Q: How can a binder cover exposed hydrophobic side chains while satisfying the positive charges, amides and backbone groups around them? That is the problem at this site on a Rho-GAP domain-containing protein from Rhabditida.

The target is: MHASVLLKTFLRSLGEPVTTNALYPDLVALADVPKPGKTEAIKLIVQKLPRENYQLLKTVIKFLTKVADHSKINLMSANNLSVVFGPNLTWPTDQQVPVSQLNNLNHFCYKLIVDFEKIFEQ

The starting minibinder is: SVEDLIELIFDLYLDFQADYFRNYIKNNNVKGYDIEVRKSRDGDIYTLEETGTFYLDDYTVDLSLALTITVTEDGLNLTPVYPERRR

Predicted complex (target, then binder):
Amino acid sequence: MHASVLLKTFLRSLGEPVTTNALYPDLVALADVPKPGKTEAIKLIVQKLPRENYQLLKTVIKFLTKVADHSKINLMSANNLSVVFGPNLTWPTDQQVPVSQLNNLNHFCYKLIVDFEKIFEQ
Amino acid sequence: SVEDLIELIFDLYLDFQADYFRNYIKNNNVKGYDIEVRKSRDGDIYTLEETGTFYLDDYTVDLSLALTITVTEDGLNLTPVYPERRR
Repeated sequence: MHASVLLKTFLRSLGEPVTTNALYPDLVALADVPKPGKTEAIKLIVQKLPRENYQLLKTVIKFLTKVADHSKINLMSANNLSVVFGPNLTWPTDQQVPVSQLNNLNHFCYKLIVDFEKIFEQ
Repeated sequence: SVEDLIELIFDLYLDFQADYFRNYIKNNNVKGYDIEVRKSRDGDIYTLEETGTFYLDDYTVDLSLALTITVTEDGLNLTPVYPERRR
């Protein structure tokens, strides 16, 4: 678990979430996207990130997919990881997130983990 | 142990809750505040709750964030709880 503490400390040091304060409205809008198109919508949103943020996010999510692959042993499923890490990846620092949107932001993180290959392809 | 993992998860989540409250203070004209952290257990259900009372010019706002961890045969089930209050 030392790696998760170091990762959390690093993510908190950035001054805004990896997904940026600017993209927060796009993340909120995902709640209105029907399930069949949601993964593609997420892919398009992530592609709007600055190059450095995109590569960092991809690296972090890839690590989380590896952790989730061993969930029978480590008890950290994709759902649990999204609850623990979603806030650090997505919560904006320049405004207050309404309580009603917190689960939507965690779900975004969940989709990044379970649909990693489709979202970060090419 | 399972309890050690749960405490680690609570420590990580407590930092997220603190960030949420700090953001609230930053984005509002908060004159004072009180923060209370409560951990509890009911059998296989572990709960971390953090409640903030924020004093503004003419009113008070209560915000509460919680994380419930249920130990099951298949592992841990983490459930955030977001009760919303305003005064």

A: It meets the site mainly with its first helix and fourth strand. Every structure and outcome here is computed, and none is measured. Each trial makes replacements in the best binder so far, the template.

Q: What does Gly75 to Ala do on the fourth strand?

A: Predicted binding is stronger, and Ala75 enters the template. Like glycine, it only grazes target Leu75. Elsewhere, binder Phe16 gains packing against target Leu102, binder Asp19 against target Arg12, and binder Tyr20 hydrogen-bonds to the target's Val99 backbone. Alanine may help by stiffening the strand.

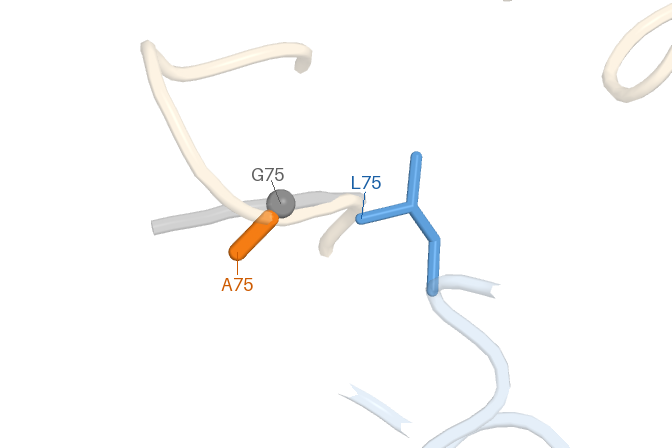
Gly75 to Ala beside target Leu75, with the old residue gray, the new orange and the target blue. Dashes in these pictures mark polar contacts in a single prediction; the description keeps to bonds found in a majority of the models.

Q: And Leu12 to Ala and Asn27 to Thr in the helix, with Leu76 to Val in the strand?

A: Predicted binding is much weaker, with no reliable placement of the binder. In the template, Leu12 lies against target Val5, Lys8 and Val84, Asn27 against target Gln95, and Leu76 against target Leu75. Shortening the leucines probably costs hydrophobic contact.

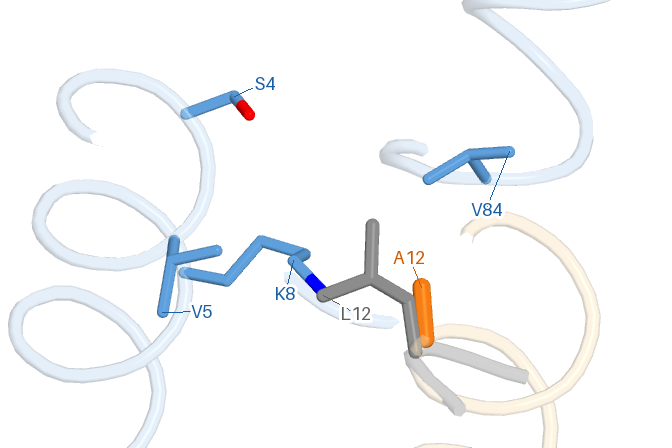
Leu12 to Ala near target Val5, Lys8 and Val84.

Q: What about Val2 to Tyr, Leu5 to Trp, Asn23 to Thr and Tyr24 to His, all helical?

A: The set comes out far behind in the prediction, with no trustworthy pose. Binder Leu5 normally rests on target Leu75, and binder Tyr24 on target Gln96. Large rings might crowd the former contact, but no single cause is isolated.

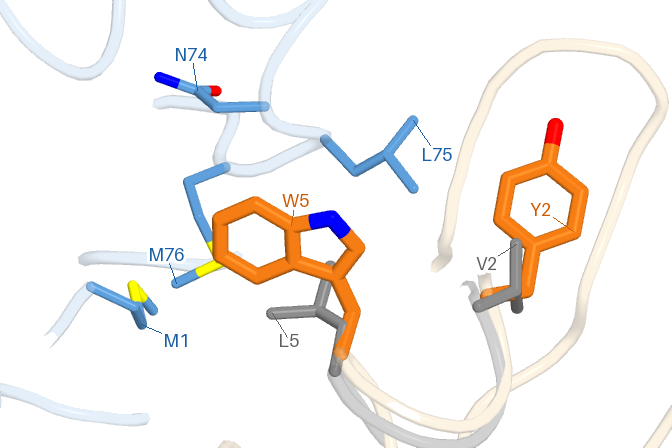
Leu5 to Trp and Val2 to Tyr near target Met1, Leu75 and Met76.

Q: Suppose we combine Leu8 to Thr, Asn23 to Thr, Leu63 to Ile and Leu76 to Tyr?

A: That is predicted to weaken binding greatly, and docking becomes uncertain. The first three positions only brush the target in the template, so suspicion falls tentatively on Leu76, which packs against it.

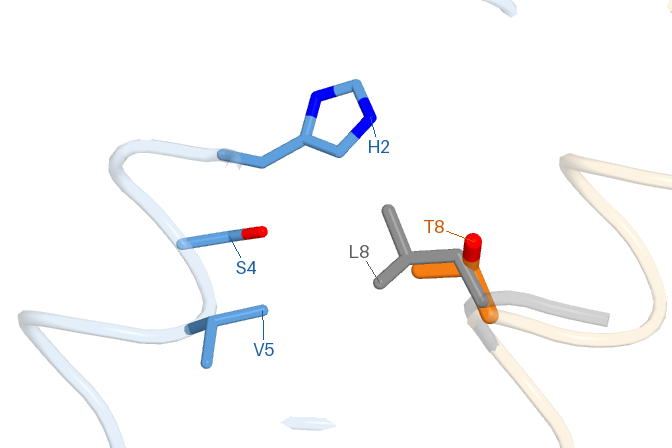
Leu8 to Thr, overlaid on the template's pose, near target His2, Ser4 and Val5.

Q: And Leu76 to Phe alone?

A: It is predicted to be strongly deleterious, leaving no dependable pose. Leu76 packs against target Leu75 while its backbone hydrogen-bonds to target Asn80. A rigid ring, though hydrophobic, may not fit without displacing that backbone.

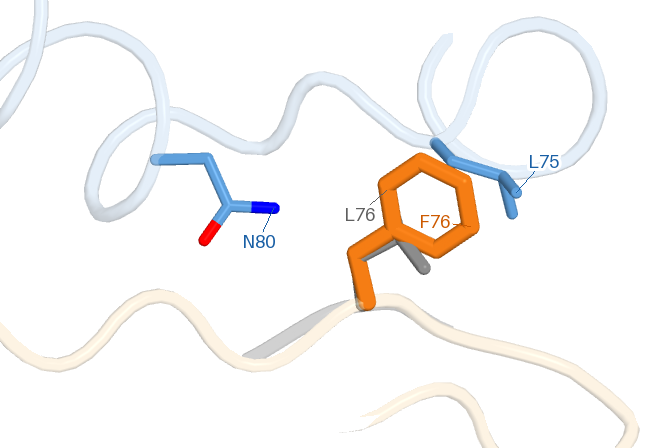
Leu76 to Phe beside target Leu75 and Asn80.

Q: Further along the strand, what of Pro80 to Tyr?

A: The modelled interaction gets far weaker, and the binder's position is unclear. Proline sits against target Val83 and restrains the backbone. Tyrosine plausibly adds too much bulk while removing that restraint.

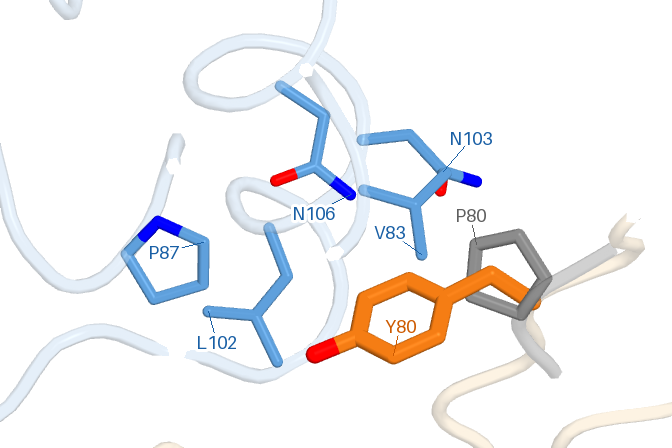
Pro80 to Tyr, overlaid on the template's pose, near target Val83, Pro87 and Leu102.

Q: How do Tyr13 to Lys, Asn23 to Val, Lys26 to Leu and Leu76 to Ile fare?

A: They fall far behind in the prediction, without a credible complex. Helix residue Tyr13 covers target Val83, a nonpolar surface ill suited to a charge, and isoleucine branches closer to the backbone than Leu76 does. Either could contribute.

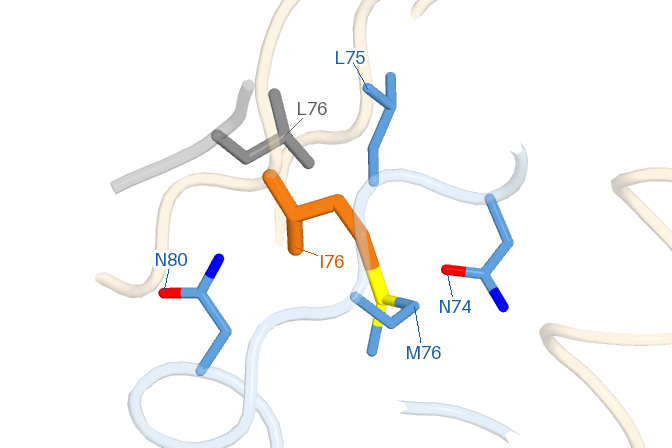
Leu76 to Ile near target Leu75 and Asn80.

Q: What about Phe16 to Leu, Tyr20 to Gln, Leu67 to Glu and Glu84 to Tyr?

A: Predicted binding is far weaker, and no convincing pose emerges. The template's Phe16 covers target Pro87 and Leu102, while its Tyr20 covers target Val97, Val99 and Leu102 and hydrogen-bonds to target Gln96. Losing both rings may uncover this patch, though the strand replacements could also matter.

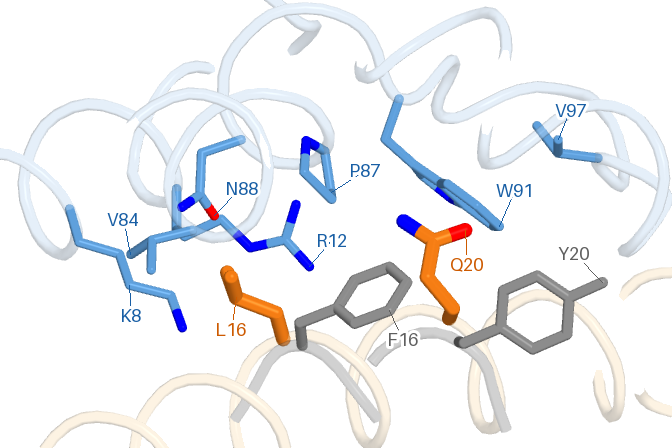
Tyr20 to Gln and Phe16 to Leu, overlaid on the template's pose, near target Pro87, Trp91 and Val97.

Q: And Leu12 to Phe, Asn23 to Gln, Asn27 to Leu and Pro83 to Ser?

A: The modelled interaction gets much stronger, and all four join the template. Phe12 keeps target Lys8 and Val84 and trades Val5 for Phe85. The longer Gln23 hydrogen-bonds to target Trp91 and the Pro92 backbone, Leu27 spans target Gln95 and Gln96, and Ser83 skims target Val99. Binder Asp19 loses its packing on target Arg12, and binder Tyr82 its hydrogen bond to target Asn106. Better reach along the helix may outweigh those losses, but the credit belongs to the set.

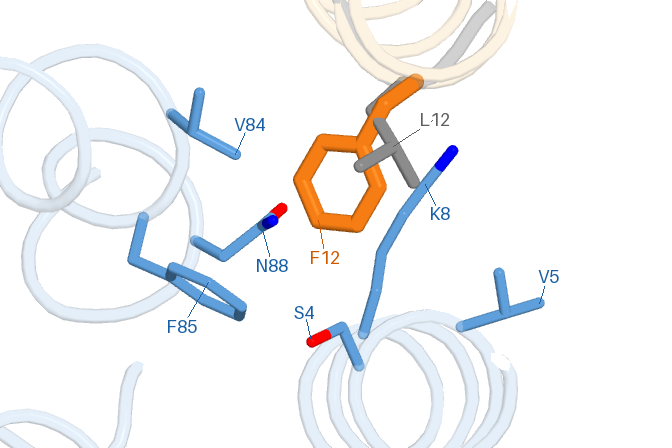
Leu12 to Phe among target Lys8, Val84 and Phe85.

Q: What does Phe16 to Met do?

A: It is predicted to weaken binding. Methionine keeps target Pro87 and Trp91 but loses Leu102. Although binder Phe12 picks up target Ser4 and Val5, a broad ring seems to fill position 16 better, and Phe16 stays.

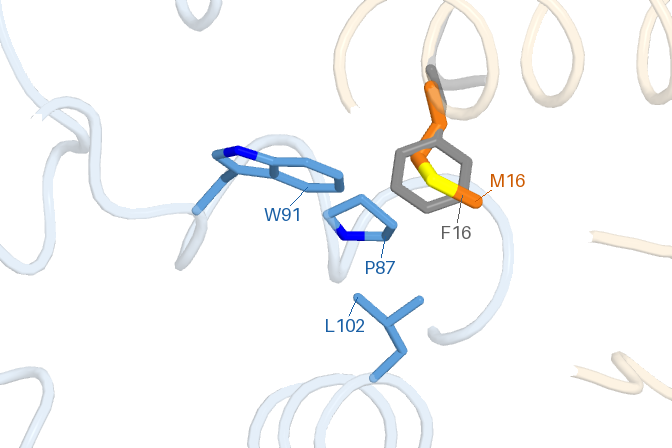
Phe16 to Met beside target Pro87, Trp91 and Leu102.

Q: How about Asp15 to Gln, Tyr20 to Thr, Asp74 to Val and Tyr82 to Trp?

A: Together they are predicted to be highly deleterious, with no reliable docking. They remove the charge that pairs with target Lys8 and the binder's Tyr20 ring, and enlarge a strand residue lying against target Val99, Leu102 and Asn103. Any of these could be responsible.

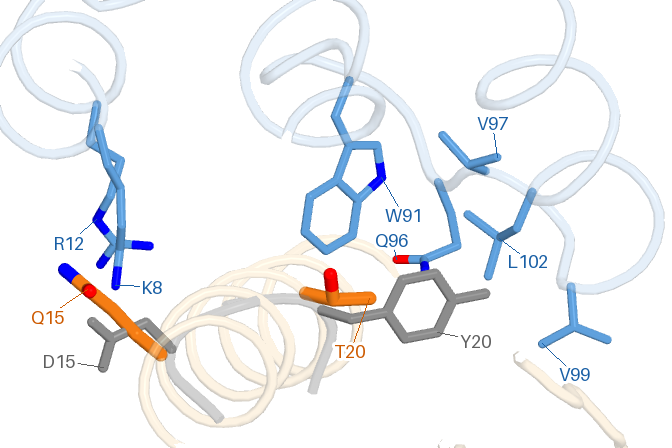
Tyr20 to Thr and Asp15 to Gln, overlaid on the template's pose, near target Lys8, Trp91 and Gln96.

Q: And Leu8 to Met in the helix?

A: It is predicted to be neutral, so the template stands. Both hydrophobic side chains rest on target Met1. Added contacts from binder Phe12 and Gln23 bring no clear advantage.

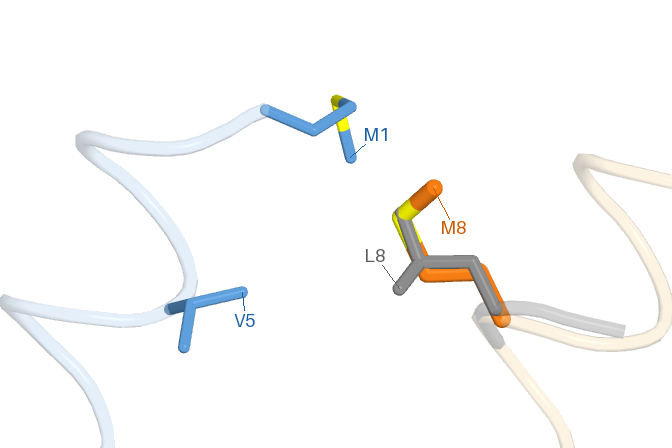
Leu8 to Met beside target Met1 and Val5.

Q: What follows from Phe12 to Val, Tyr24 to His, Leu76 to His and Leu78 to Glu?

A: Predicted binding is much weaker, and the pose is doubtful. Binder Leu78 packs against target Asn80 and Val83, with backbone hydrogen bonds to target Asn79 and Asn80. Burying a charge there could be costly, as could shrinking Phe12.

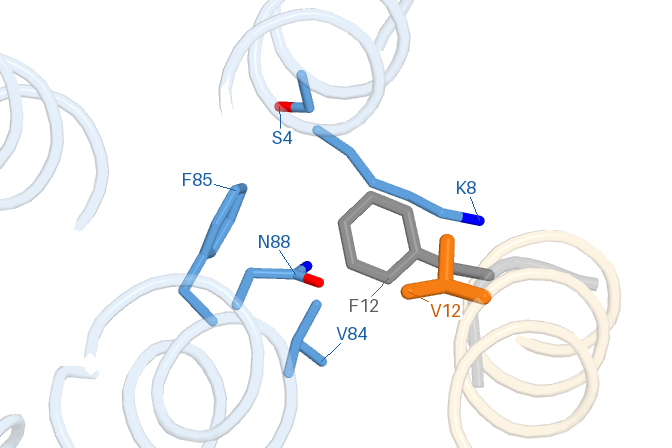
Phe12 to Val, overlaid on the template's pose, near target Lys8, Val84 and Phe85.

Q: What about changing charges with Gln23 to Glu, Asn28 to Asp and Glu84 to Arg?

A: This variant lands far behind in the prediction, lacking a dependable pose. Binder Asn28 and Glu84 hardly meet the target. Gln23 donates a hydrogen bond to the target's Pro92 backbone, which charged glutamate cannot do, making it a plausible cause.

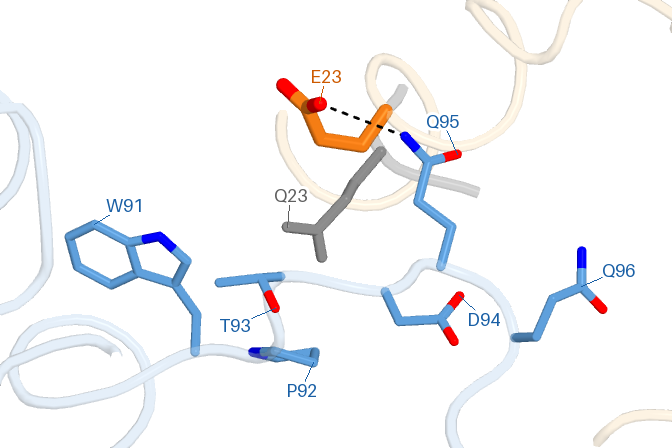
Gln23 to Glu near target Trp91, Pro92 and Gln95.

Q: And Leu8 to Met with Phe21 to Met and Val81 to Ile?

A: These are predicted to strengthen binding, and all three enter the template. Met8 still meets target Met1, while helix position 21 and strand position 81 make no lasting target contact before or after. Met8 alone is neutral, so the others probably contribute, but the contacts do not explain how.

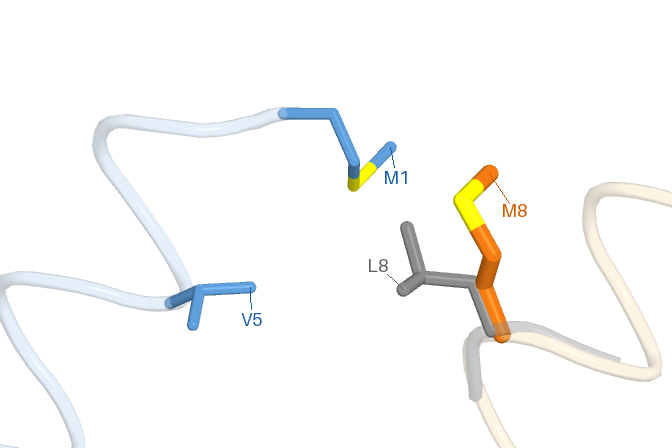
Leu8 to Met near target Met1 and Val5.

Q: What does Gln23 to Phe do alone?

A: The modelled interaction gets much weaker, with no trustworthy placement. Gln23 now hydrogen-bonds to the target backbone at Pro92 and Gln95. A phenyl ring cannot, which suggests this target loop needs a polar partner.

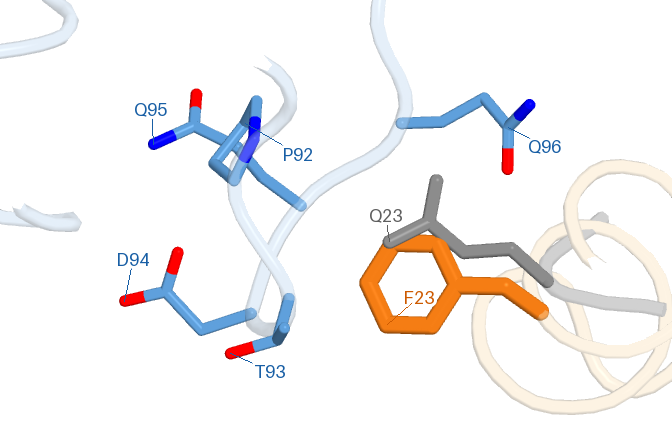
Gln23 to Phe, overlaid on the template's pose, near target Pro92 and Gln95.

Q: And Phe12 to Val, Tyr20 to Ser and Ser83 to Thr?

A: Predicted binding is far weaker, and the complex is uncertain. Ser83 is peripheral, so the likelier cause is losing the rings that cover the target around Phe85 and Trp91.

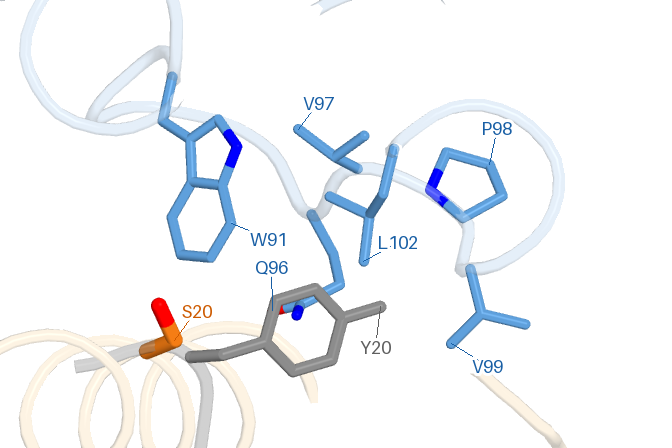
Tyr20 to Ser, overlaid on the template's pose, near target Trp91, Gln96, Val97 and Leu102.

Q: Which design is best overall?

A: The template carrying Met8, Phe12, Met21, Gln23, Leu27, Ala75, Ile81 and Ser83, whose predicted binding is much stronger than the starting design's.

Its sequence is: SVEDLIEMIFDFYLDFQADYMRQYIKLNNVKGYDIEVRKSRDGDIYTLEETGTFYLDDYTVDLSLALTITVTEDALNLTPIYSERRR

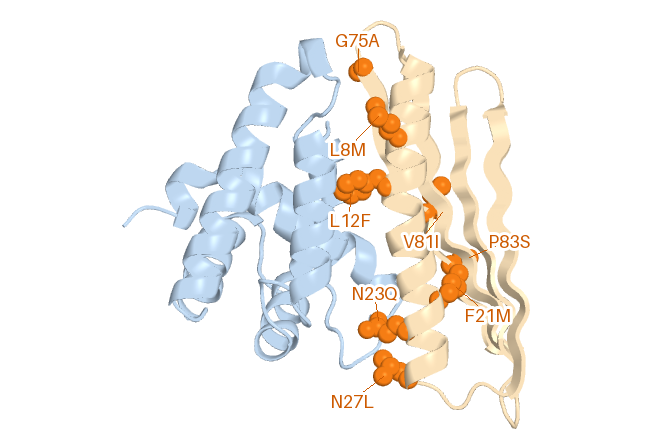
The final complex, with the target pale blue, the binder pale orange and the replaced side chains as orange spheres.

Q: So what does this target want from a binder?

A: Along the helix, the predictions favor aromatic rings: Phe12 against target Val84 and Phe85, Phe16 against target Pro87 and Trp91, and Tyr20 against target Trp91 and the stretch from Gln96 to Leu102. The best model also keeps Asp15 and Asp19 paired with target Lys8 and Arg12, and a hydrogen-bond donor at binder position 23.

Along the strand, they favor Leu76 and Leu78, with backbones bonded to target Asn80, compact Pro80 on target Val83, and alanine over glycine at binder position 75. They disfavor aromatic rings at binder positions 23, 76 and 80, and methionine at 16. Shrinking Phe12 or Tyr20 and charging position 23 or 78 also look unfavorable, though that evidence comes only from combined replacements.